Mutating a minibinder against a putative D-mannonate oxidoreductase

A loop lysine, surrounded by binder aspartates and backbone, was the landmark of this site on a putative D-mannonate oxidoreductase from the Bacteroidota/Chlorobiota group. The 94-residue minibinder met the site mainly through its first helix, a short strand and the flanking loops. All structures and binding effects described here were computed, not measured.

Target sequence: MLKDKIVIVIGGGGLIGREIVKDARLKGATVIDTDIVYDTDWEKGTYKLDVTSPEAIDTLISEVVNRYDRIDGLVNSGYPRTKDWGAFFEDIPLESWRKNVDWQLNSCFYVCQKVLEVMKEQGYGSIVNFGSIYGVVGNDFTIYEGYGGTSPAAYTAIKAGIINFSRYLASYFGKYGIRVNVVSPGGIIDKQDPSFIERYSAKSPLKRLGRPEECAPAVSFLLSDGASFITGHNLMVDGGWTAI

Starting binder: GSEEEEDAAERAFNYRNLLPPIQHQYKEMAKRGASEETLQQLLDAIAQAEALIAAEGDDDSDIYVGKDDQPAFPYKLPEPGQRLLEAVREVVAQ

This is the structural model for those sequences.
């Protein structure tokens, strides 16, 4: 499915990111697996990347092109955020909002800009950006009842922005043989509070959160030539959360 | 770096997310005219949450890059944090 493709994964050390890297490699891709938590080891295919640094992004793209002469795929799954991410709306400092927009949305823009320069010259490429159910619907705050937390407000604006920005890129770059799509997950199981799991599951058509590996086949498909007539698409991998 | 350092950072991040619900309850109880004793109990709970964060050796960076890349932030509270939230619920219920 991905034989001989050169694929960069941003945030491959994350919960979903690890499964994306694993599945793409299983399907024959050469994956440059990037995350801040790594040490760079080209033989293992890992690369230390601070995605909030434009200079680090420039260096990554230059090194990949120098080594492989091409970039066939890009996956944006990094999730840097301020430590006050869970603040209630009334208490969100403006500076935290600015940082989160910069780290999550603007970094996505810059990675895309630099990779698209390479893909445009090639006349080929596939980009998969990560959206969210909360980029298309608002939160249901009743799932937070009983344990008292909330959902991060900036997340909804950022993910909606990524979804529609990806449509812009698909329209702009389609004539160069480049596709740009989005995978938008629902809630993924990872030791969340039992009250949240119960309330979320009750409202989801499939009656559960997703498993970390369940997004990866969708990403690999959208990266592949099997998706050659799919661009600008927001593929929901959400157990039906947004269908109802 | 190390796996233990990453786990401690994740625990600190999750404990830090005790602060919004407790601070929210403080503000709501103050608006409803709760007693000074009740309001002090909520301030003490905030201090306890801060102590849990500090015990993990949280650094002065304002950025967190964790292992979760989920669409919404759910709380993954270790047991001490769960007990603290339960105690806060009891204070609010009185």
């Amino acid at each position: 499915m991905l034989k001989d493709k050169i694929v960069i994964v941003i945030g491959g050390g994350g919960l979903i990111g690890r499964e994306i890297v694993k599945d793409a490699r299983l399907k024959g891709a050469t994956v440059i697996d990037t995350d801040i938590v790594y040490d760079t080891d080209w033989e293992k295919g890992t690369y230390k990347l601070d995605v909030t640094s434009p200079e680090a992004i420039d260096t990554l793209i230059s090194e990949v092109v120098n080594r492989y002469d091409r970039i066939d795929g890009l996956v944006n799954s990094g999730y840097p955020r301020t430590k006050d991410w869970g603040a209630f709306f009334e208490d969100i400092p403006l500076e935290s909002w600015r940082k989160n927009v910069d780290w999550q949305l603007n970094s996505c823009f810059y990675v895309c800009q630099k990779v698209l320069e390479v893909m445009k010259e090639q006349g080929y490429g596939s980009i998969v950006n990560f959206g969210s159910i909360y980029g298309v619907v608002g939160n249901d705050f009743t799932i937070y009842e009983g344990y008292g937390g909330t959902s991060p407000a900036a997340y909804t604006a950022i993910k909606a922005g990524i979804i529609n920005f990806s449509r812009y890129l698909a329209s702009y770059f389609g004539k160069y043989g480049i596709r740009v799509n989005v995978v938008s997950p629902g809630g993924i199981i990872d030791k969340q509070d039992p009250s949240f799991i119960e309330r979320y599951s009750a409202k989801s058509p499939l009656k559960r959160l997703g498993r970390p590996e369940e997004c990866a086949p969708a990403v690999s498909f959208l990266l592949s030539d099997g998706a050659s007539f799919i661009t600008g698409h927001n593929l929901m991998v959400d157990g039906g959360w947004t269908a109802i | 770096g190390s796996e233990e350092e990453e786990d401690a950072a994740e625990r600190a991040f999750n404990y830090r997310n005790l602060l919004p619900p407790i601070q929210h309850q403080y503000k709501e109880m103050a608006k409803r005219g709760a007693s000074e004793e009740t309001l002090q109990q909520l301030l003490d709970a905030i201090a306890q949450a801060e102590a849990l964060i500090a015990a993990e050796g949280d650094d002065d960076s304002d950025i967190y890059v964790g292992k979760d890349d989920q669409p919404a932030f759910p709380y993954k509270l270790p047991e001490p944090g769960q007990r603290l939230l339960e105690a806060v619920r009891e204070v609010v219920a009185q």

Each step mutated the running best binder, and its mutations were carried forward only where stated.

Step 1. Glu6Gln/Arg16Tyr/Pro20Arg/Lys67Arg changed residues that respectively grazed target Val37, rested against Lys83, covered Gly86 to Phe88 and made a backbone hydrogen bond with Leu15. Predicted affinity was essentially unchanged. Gln6 packed against target Val37 and Arg20 against Asp84, while the Lys83 and Leu15 contacts persisted. Gains and losses may have cancelled.

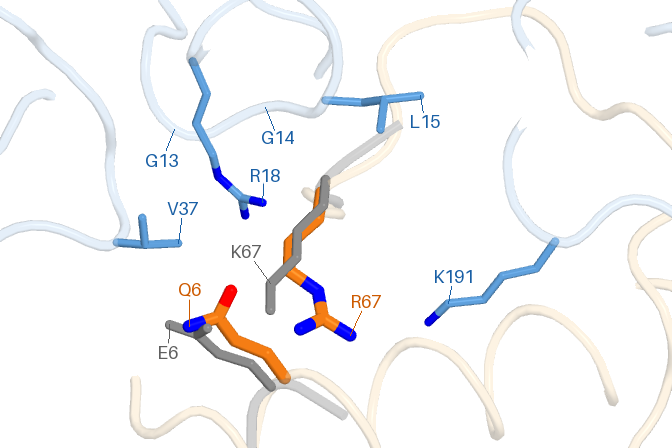
Lys67Arg and Glu6Gln near target Leu15, Val37 and Lys191, with old side chains gray, new ones orange and target residues blue. Each close-up shows one of several predicted models, with close polar atoms joined by dashes; some don't hold up in repeat predictions, and the text doesn't count them.

Step 2. Tyr64Phe/Val65Phe/Ala72Phe/Tyr75Gln altered strand residues lying against target Arg81, Ile36 and Pro80, and loop residues touching Tyr134, Tyr147, Gly149, Thr150 and Asp193. The modelled interaction got stronger, and all four were kept. The strand retained its partners, whereas Phe72 and Gln75 made only glancing contact. Phe65 may have covered its hydrophobic patch more fully, but no mutation could be credited alone.

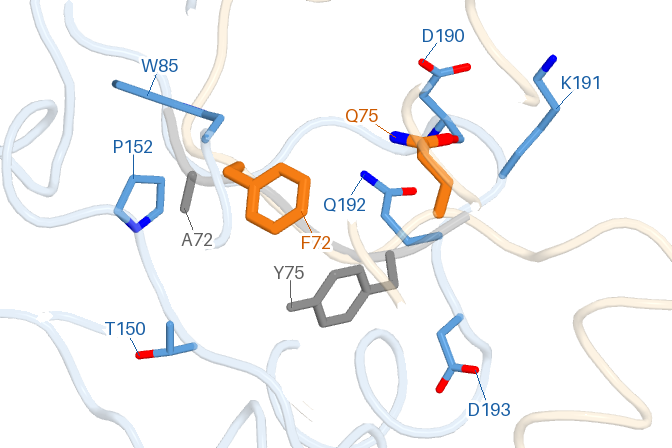
Ala72Phe and Tyr75Gln with target Trp85, Pro152 and Asp190 to Asp193.

Step 3. Asp58Val/Leu85Phe replaced a loop aspartate salt-bridged to target Lys83 and a third-helix leucine touching target Tyr147. The variant was a far poorer predicted binder, and could not be placed reliably on the target. Loss of the charge pair or crowding by the new ring could have been responsible.

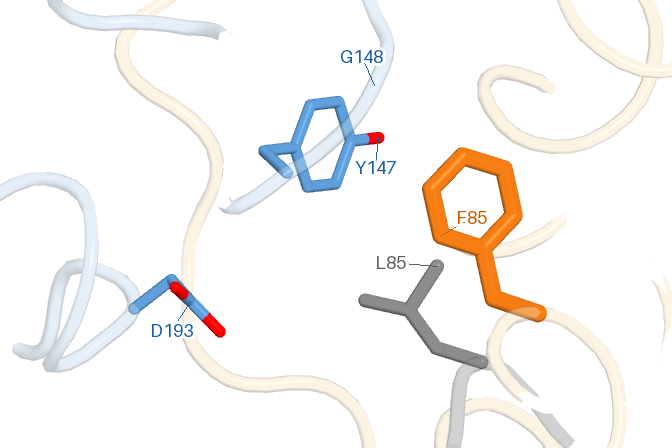
Leu85Phe beside target Tyr147, Gly148 and Asp193.

Step 4. Asp68Gly removed a loop side chain that formed a salt bridge with target Arg81. It was predicted to be tolerated, without benefit. Glycine only brushed the target, but binder Asp69 gained a bridge to target Lys159, which perhaps compensated.

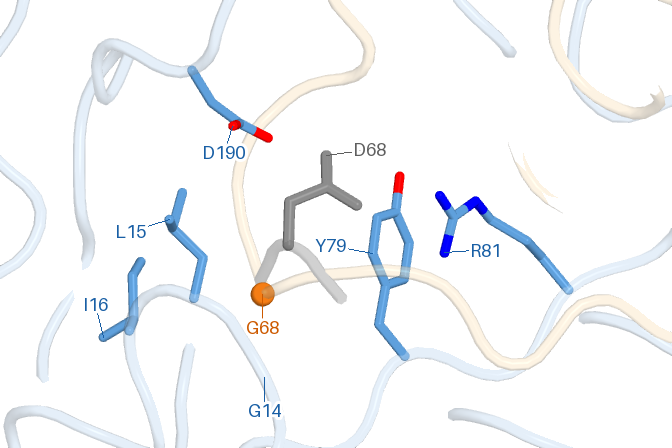
Asp68Gly among target Leu15, Ile16, Tyr79 and Arg81.

Step 5. Phe73Ser exchanged a loop ring, in light contact with target Tyr144 and Phe196, for a small hydroxyl side chain. Predicted affinity was much lower, and no dependable bound arrangement emerged. The ring's sparse contacts did not explain so large a loss.

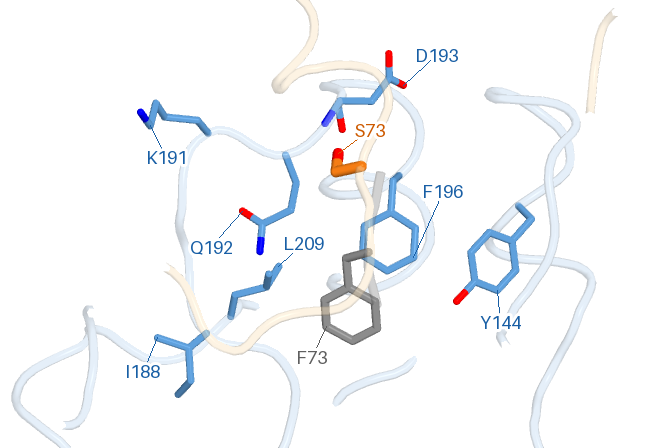
Phe73Ser, laid onto the earlier design's pose, near target Tyr144, Gln192 and Phe196.

Step 6. Phe73Tyr added a hydroxyl to the same ring near target Tyr144 and Phe196. The modelled interaction held steady. Tyrosine settled against target Tyr134, Gly187 and Phe196, suggesting that extra packing here was not enough to help.

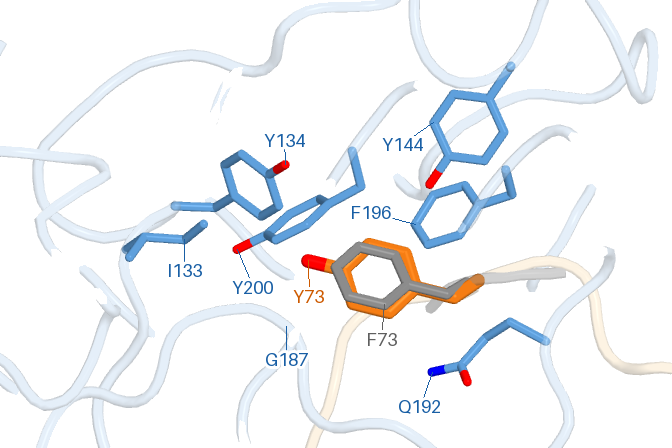
Phe73Tyr with target Tyr134, Gly187 and Phe196.

Step 7. Pro20Asn replaced the first-helix proline lying across target Gly86, Ala87 and Phe88. It was predicted to be advantageous and entered the running best. Asn20 touched only Ala87, while binder Phe72 gained contact with target Tyr147. Proline lacks the amide hydrogen that helices use, so relief of strain was plausible, although arginine had brought no net gain among the mutations of step 1.

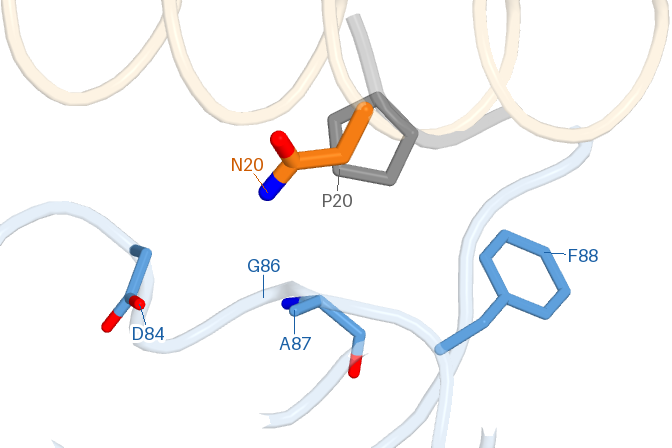
Pro20Asn beside target Gly86, Ala87 and Phe88.

Step 8. Arg16His/Pro21Ile changed an arginine pressed against the like-charged target Lys83 and a helical proline touching target Phe88, Gly148 and Gly149. Predicted affinity was higher, and both were retained. His16 stayed against Lys83, Ile21 covered target Tyr147 to Gly149, and binder Asn17 and Glu10 gained bonds to target Tyr147 and Lys191, respectively. Reduced repulsion, a more regular helix or both may have contributed.

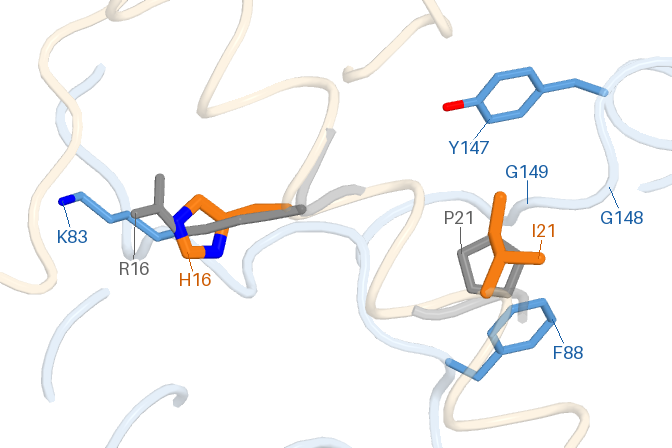
Pro21Ile and Arg16His with target Lys83, Phe88 and Tyr147 to Gly149.

Step 9. Ser61Tyr/Lys76Trp changed loop residues whose backbones bonded to target Lys83 and Lys191; Lys76 also touched target Pro194. The modelled interaction got much weaker. Tyr61 kept its bond, but Trp76 merely leaned on Lys191, and the links from binder Glu10 to Lys191 and binder His24 to target Asp91 disappeared. The bulky rings may have shifted the binder.

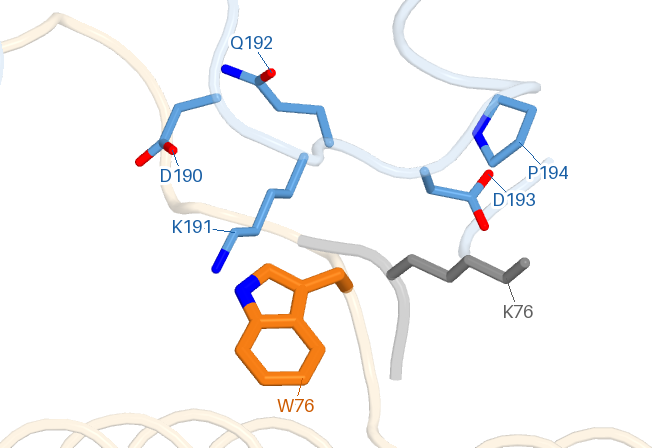
Lys76Trp near target Lys191 and Pro194.

Step 10. Phe73Ser/Arg89Met replaced a ring now nestled among target Tyr134, Gln192, Phe196 and Tyr200, and a third-helix arginine bonded to the backbone of target Gly146 and Tyr147. The pair was predicted to be damaging. Ser73 bonded to the target backbone at Lys191 and Asp193, Met89 packed against Tyr147 and Gly148, and binder Asn17 lost its Tyr147 bond. Methionine's inability to replace arginine's hydrogen bonds was one possible cause.

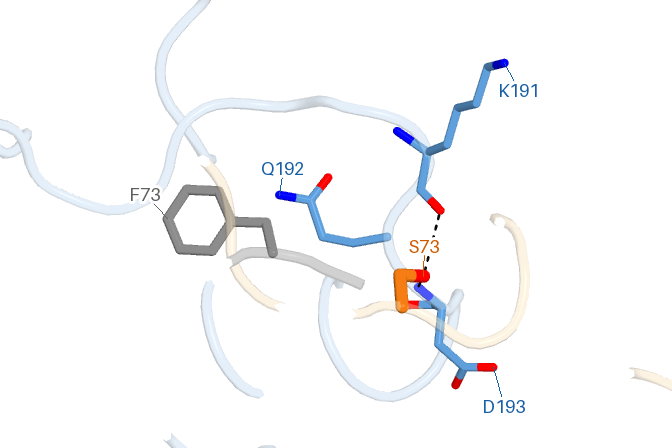
Phe73Ser, with the old binder laid onto the new pose, near target Lys191 to Asp193.

Step 11. Phe13His/Phe64Tyr altered a helix residue resting on target Arg81, Lys83 and Trp85, and the strand residue paired with Arg81. Predicted affinity stayed about level. His13 scarcely reached Arg81, while Tyr64 preserved the pairing, probably because backbone bonding was indifferent to the added hydroxyl.

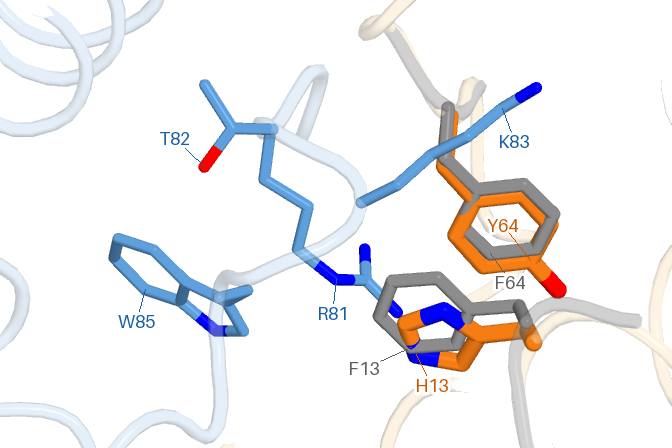
Phe64Tyr and Phe13His with target Arg81, Lys83 and Trp85.

Step 12. Lys76Val shortened the loop residue that touched target Pro194 and paired with the Lys191 backbone. It was predicted to be tolerated, leaving the running best unchanged. Valine gave up Pro194 but kept the backbone bond, apparently the more useful contact.

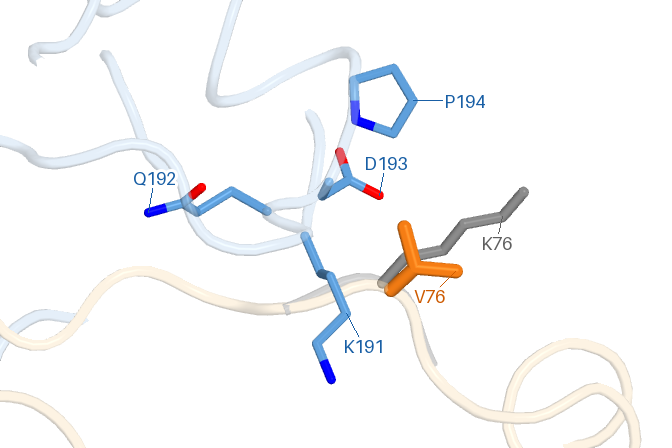
Lys76Val beside target Lys191 to Pro194.

Step 13. Asn17Trp/His24Ile replaced first-helix residues hydrogen-bonded to target Tyr147 and Asp91, respectively. The result was a much poorer predicted binder. Trp17 lay against target Gly86 and Gly149, and Ile24 against Phe88 and Asp91, but both bonds were gone. Hydrophobic packing seemed an inadequate substitute for these polar contacts.

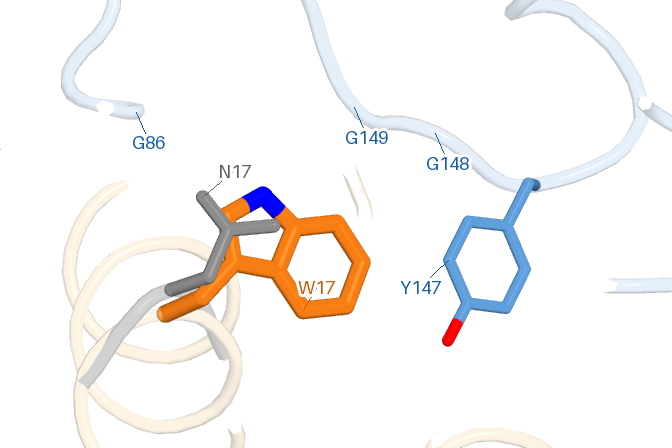
Asn17Trp near target Gly86, Tyr147 and Gly149.

Step 14. Phe64Trp/Asp69Tyr/Phe72His/Gln75Gly changed residues bonded, in order, to target Arg81, Gly17, Tyr144 and Asp190; Phe72 also packed against target Trp85 and Pro152. The set was predicted to be severely damaging. Trp64 kept its pairing, but Tyr69 lost the Gly17 bond, His72 moved to target Tyr134, and Gly75 to Tyr147. Binder Gln70 also lost its bonds to target Tyr155 and Ile188, suggesting a broadly disturbed loop.

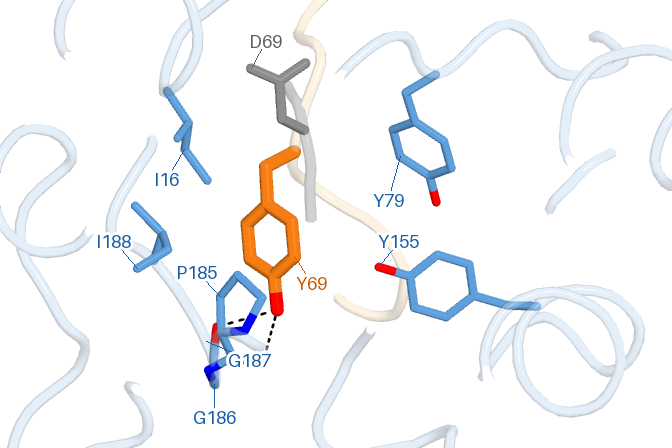
Asp69Tyr among target Ile16, Tyr79, Tyr155 and Ile188.

Step 15. Phe73Ser/Lys76Val combined mutations of the ring among target Tyr134, Phe196 and Tyr200 and the lysine beside target Lys191 and Pro194. The modelled interaction got stronger, and both were adopted. Ser73 hydrogen-bonded to target Gln192 and touched Phe196, while Val76 kept the backbone bond. Valine alone had been neutral, and serine had fared poorly in steps 5 and 10, so any benefit from the new bond probably depended on the surrounding sequence.

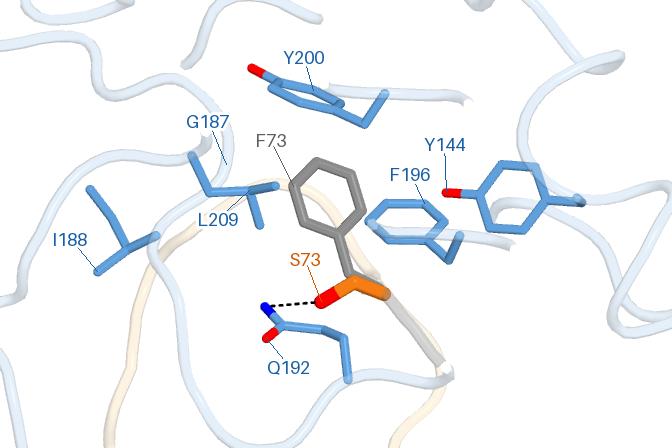
Phe73Ser with target Gln192, Phe196 and Tyr200.

Step 16. Asn20Phe/His24Asn altered an asparagine touching target Gly86 and Ala87, and the histidine contacting target Phe88 and Asp91. Predicted affinity was far lower. Phe20 additionally reached target Asp84, but Asn24 made no Asp91 bond, and binder Asn17 lost its bond to target Tyr147. Asparagine may have been too short at position 24, or the new ring may have displaced the helix.

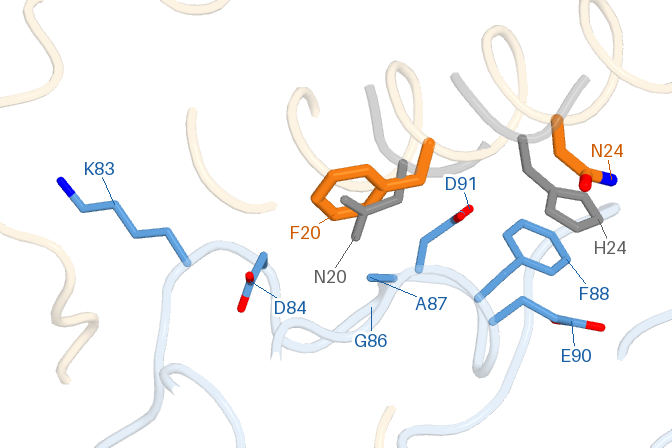
Asn20Phe and His24Asn near target Asp84, Gly86, Phe88 and Asp91.

Step 17. Gln70Glu/Gln75Tyr replaced loop glutamines, the first bonded to target Tyr155 and Ile188, the second to Asp190. The variant was a poorer predicted binder. Glu70 still touched Ile188 but lost both bonds, and Tyr75 bonded to the Asp190 side chain but no longer its backbone. Unlike glutamine, glutamate cannot donate a hydrogen bond to a backbone carbonyl, which may explain part of the loss.

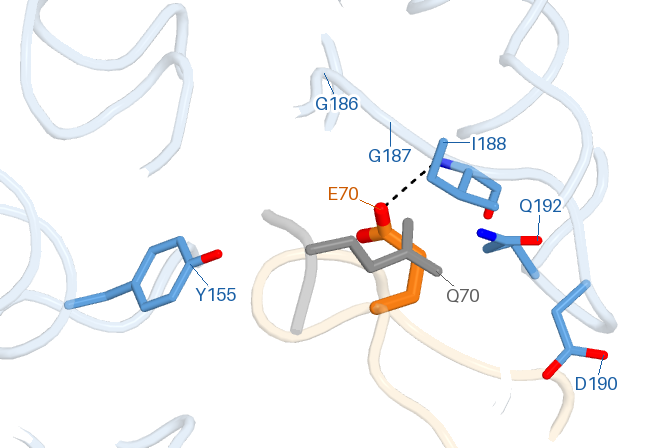
Gln70Glu beside target Tyr155, Ile188 and Asp190.

The overall best came from step 15 and was a far better predicted binder than the start. It carried Arg16His/Pro20Asn/Pro21Ile/Tyr64Phe/Val65Phe/Ala72Phe/Phe73Ser/Tyr75Gln/Lys76Val.

Final binder: GSEEEEDAAERAFNYHNLLNIIQHQYKEMAKRGASEETLQQLLDAIAQAEALIAAEGDDDSDIFFGKDDQPFSPQVLPEPGQRLLEAVREVVAQ

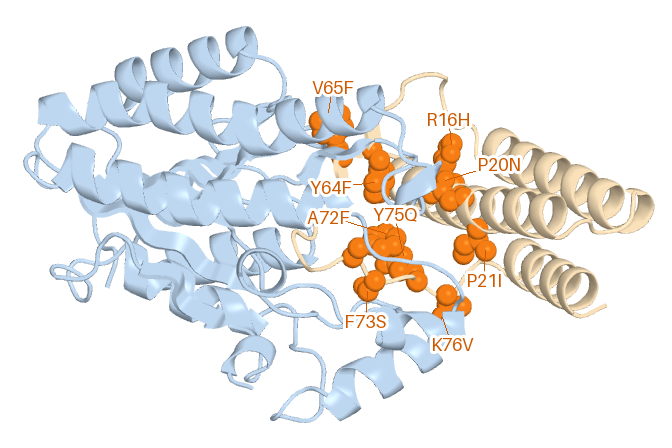
The final complex, with the target pale blue, the binder pale orange and side chains that differ from the start as orange spheres.

The predictions favored a binder that met target Lys83 with aspartates at 58 and 59, paired its backbone with target Arg81 through phenylalanine or tyrosine at 64, and covered target Pro80 with hydrophobic residues at 63 and 65. In the first helix they favored asparagine over proline at 20, His16 together with Ile21, and hydrogen bonds from Asn17 and His24 to target Tyr147 and Asp91.

In the long loop, the preferred binder held Asp69 near target Lys159, Gln70 and Gln75 against the target backbone, and Phe72 against target Trp85 and Pro152. Ser73 was favored only alongside Val76, while binder positions 13 and 68 appeared permissive. The mutations to avoid, judged mostly from combinations, were those placing bulky rings at binder positions 17, 20, 61, 69, 76 or 85, or removing the polar contacts of binder His24, Asp58, Gln70 or Arg89.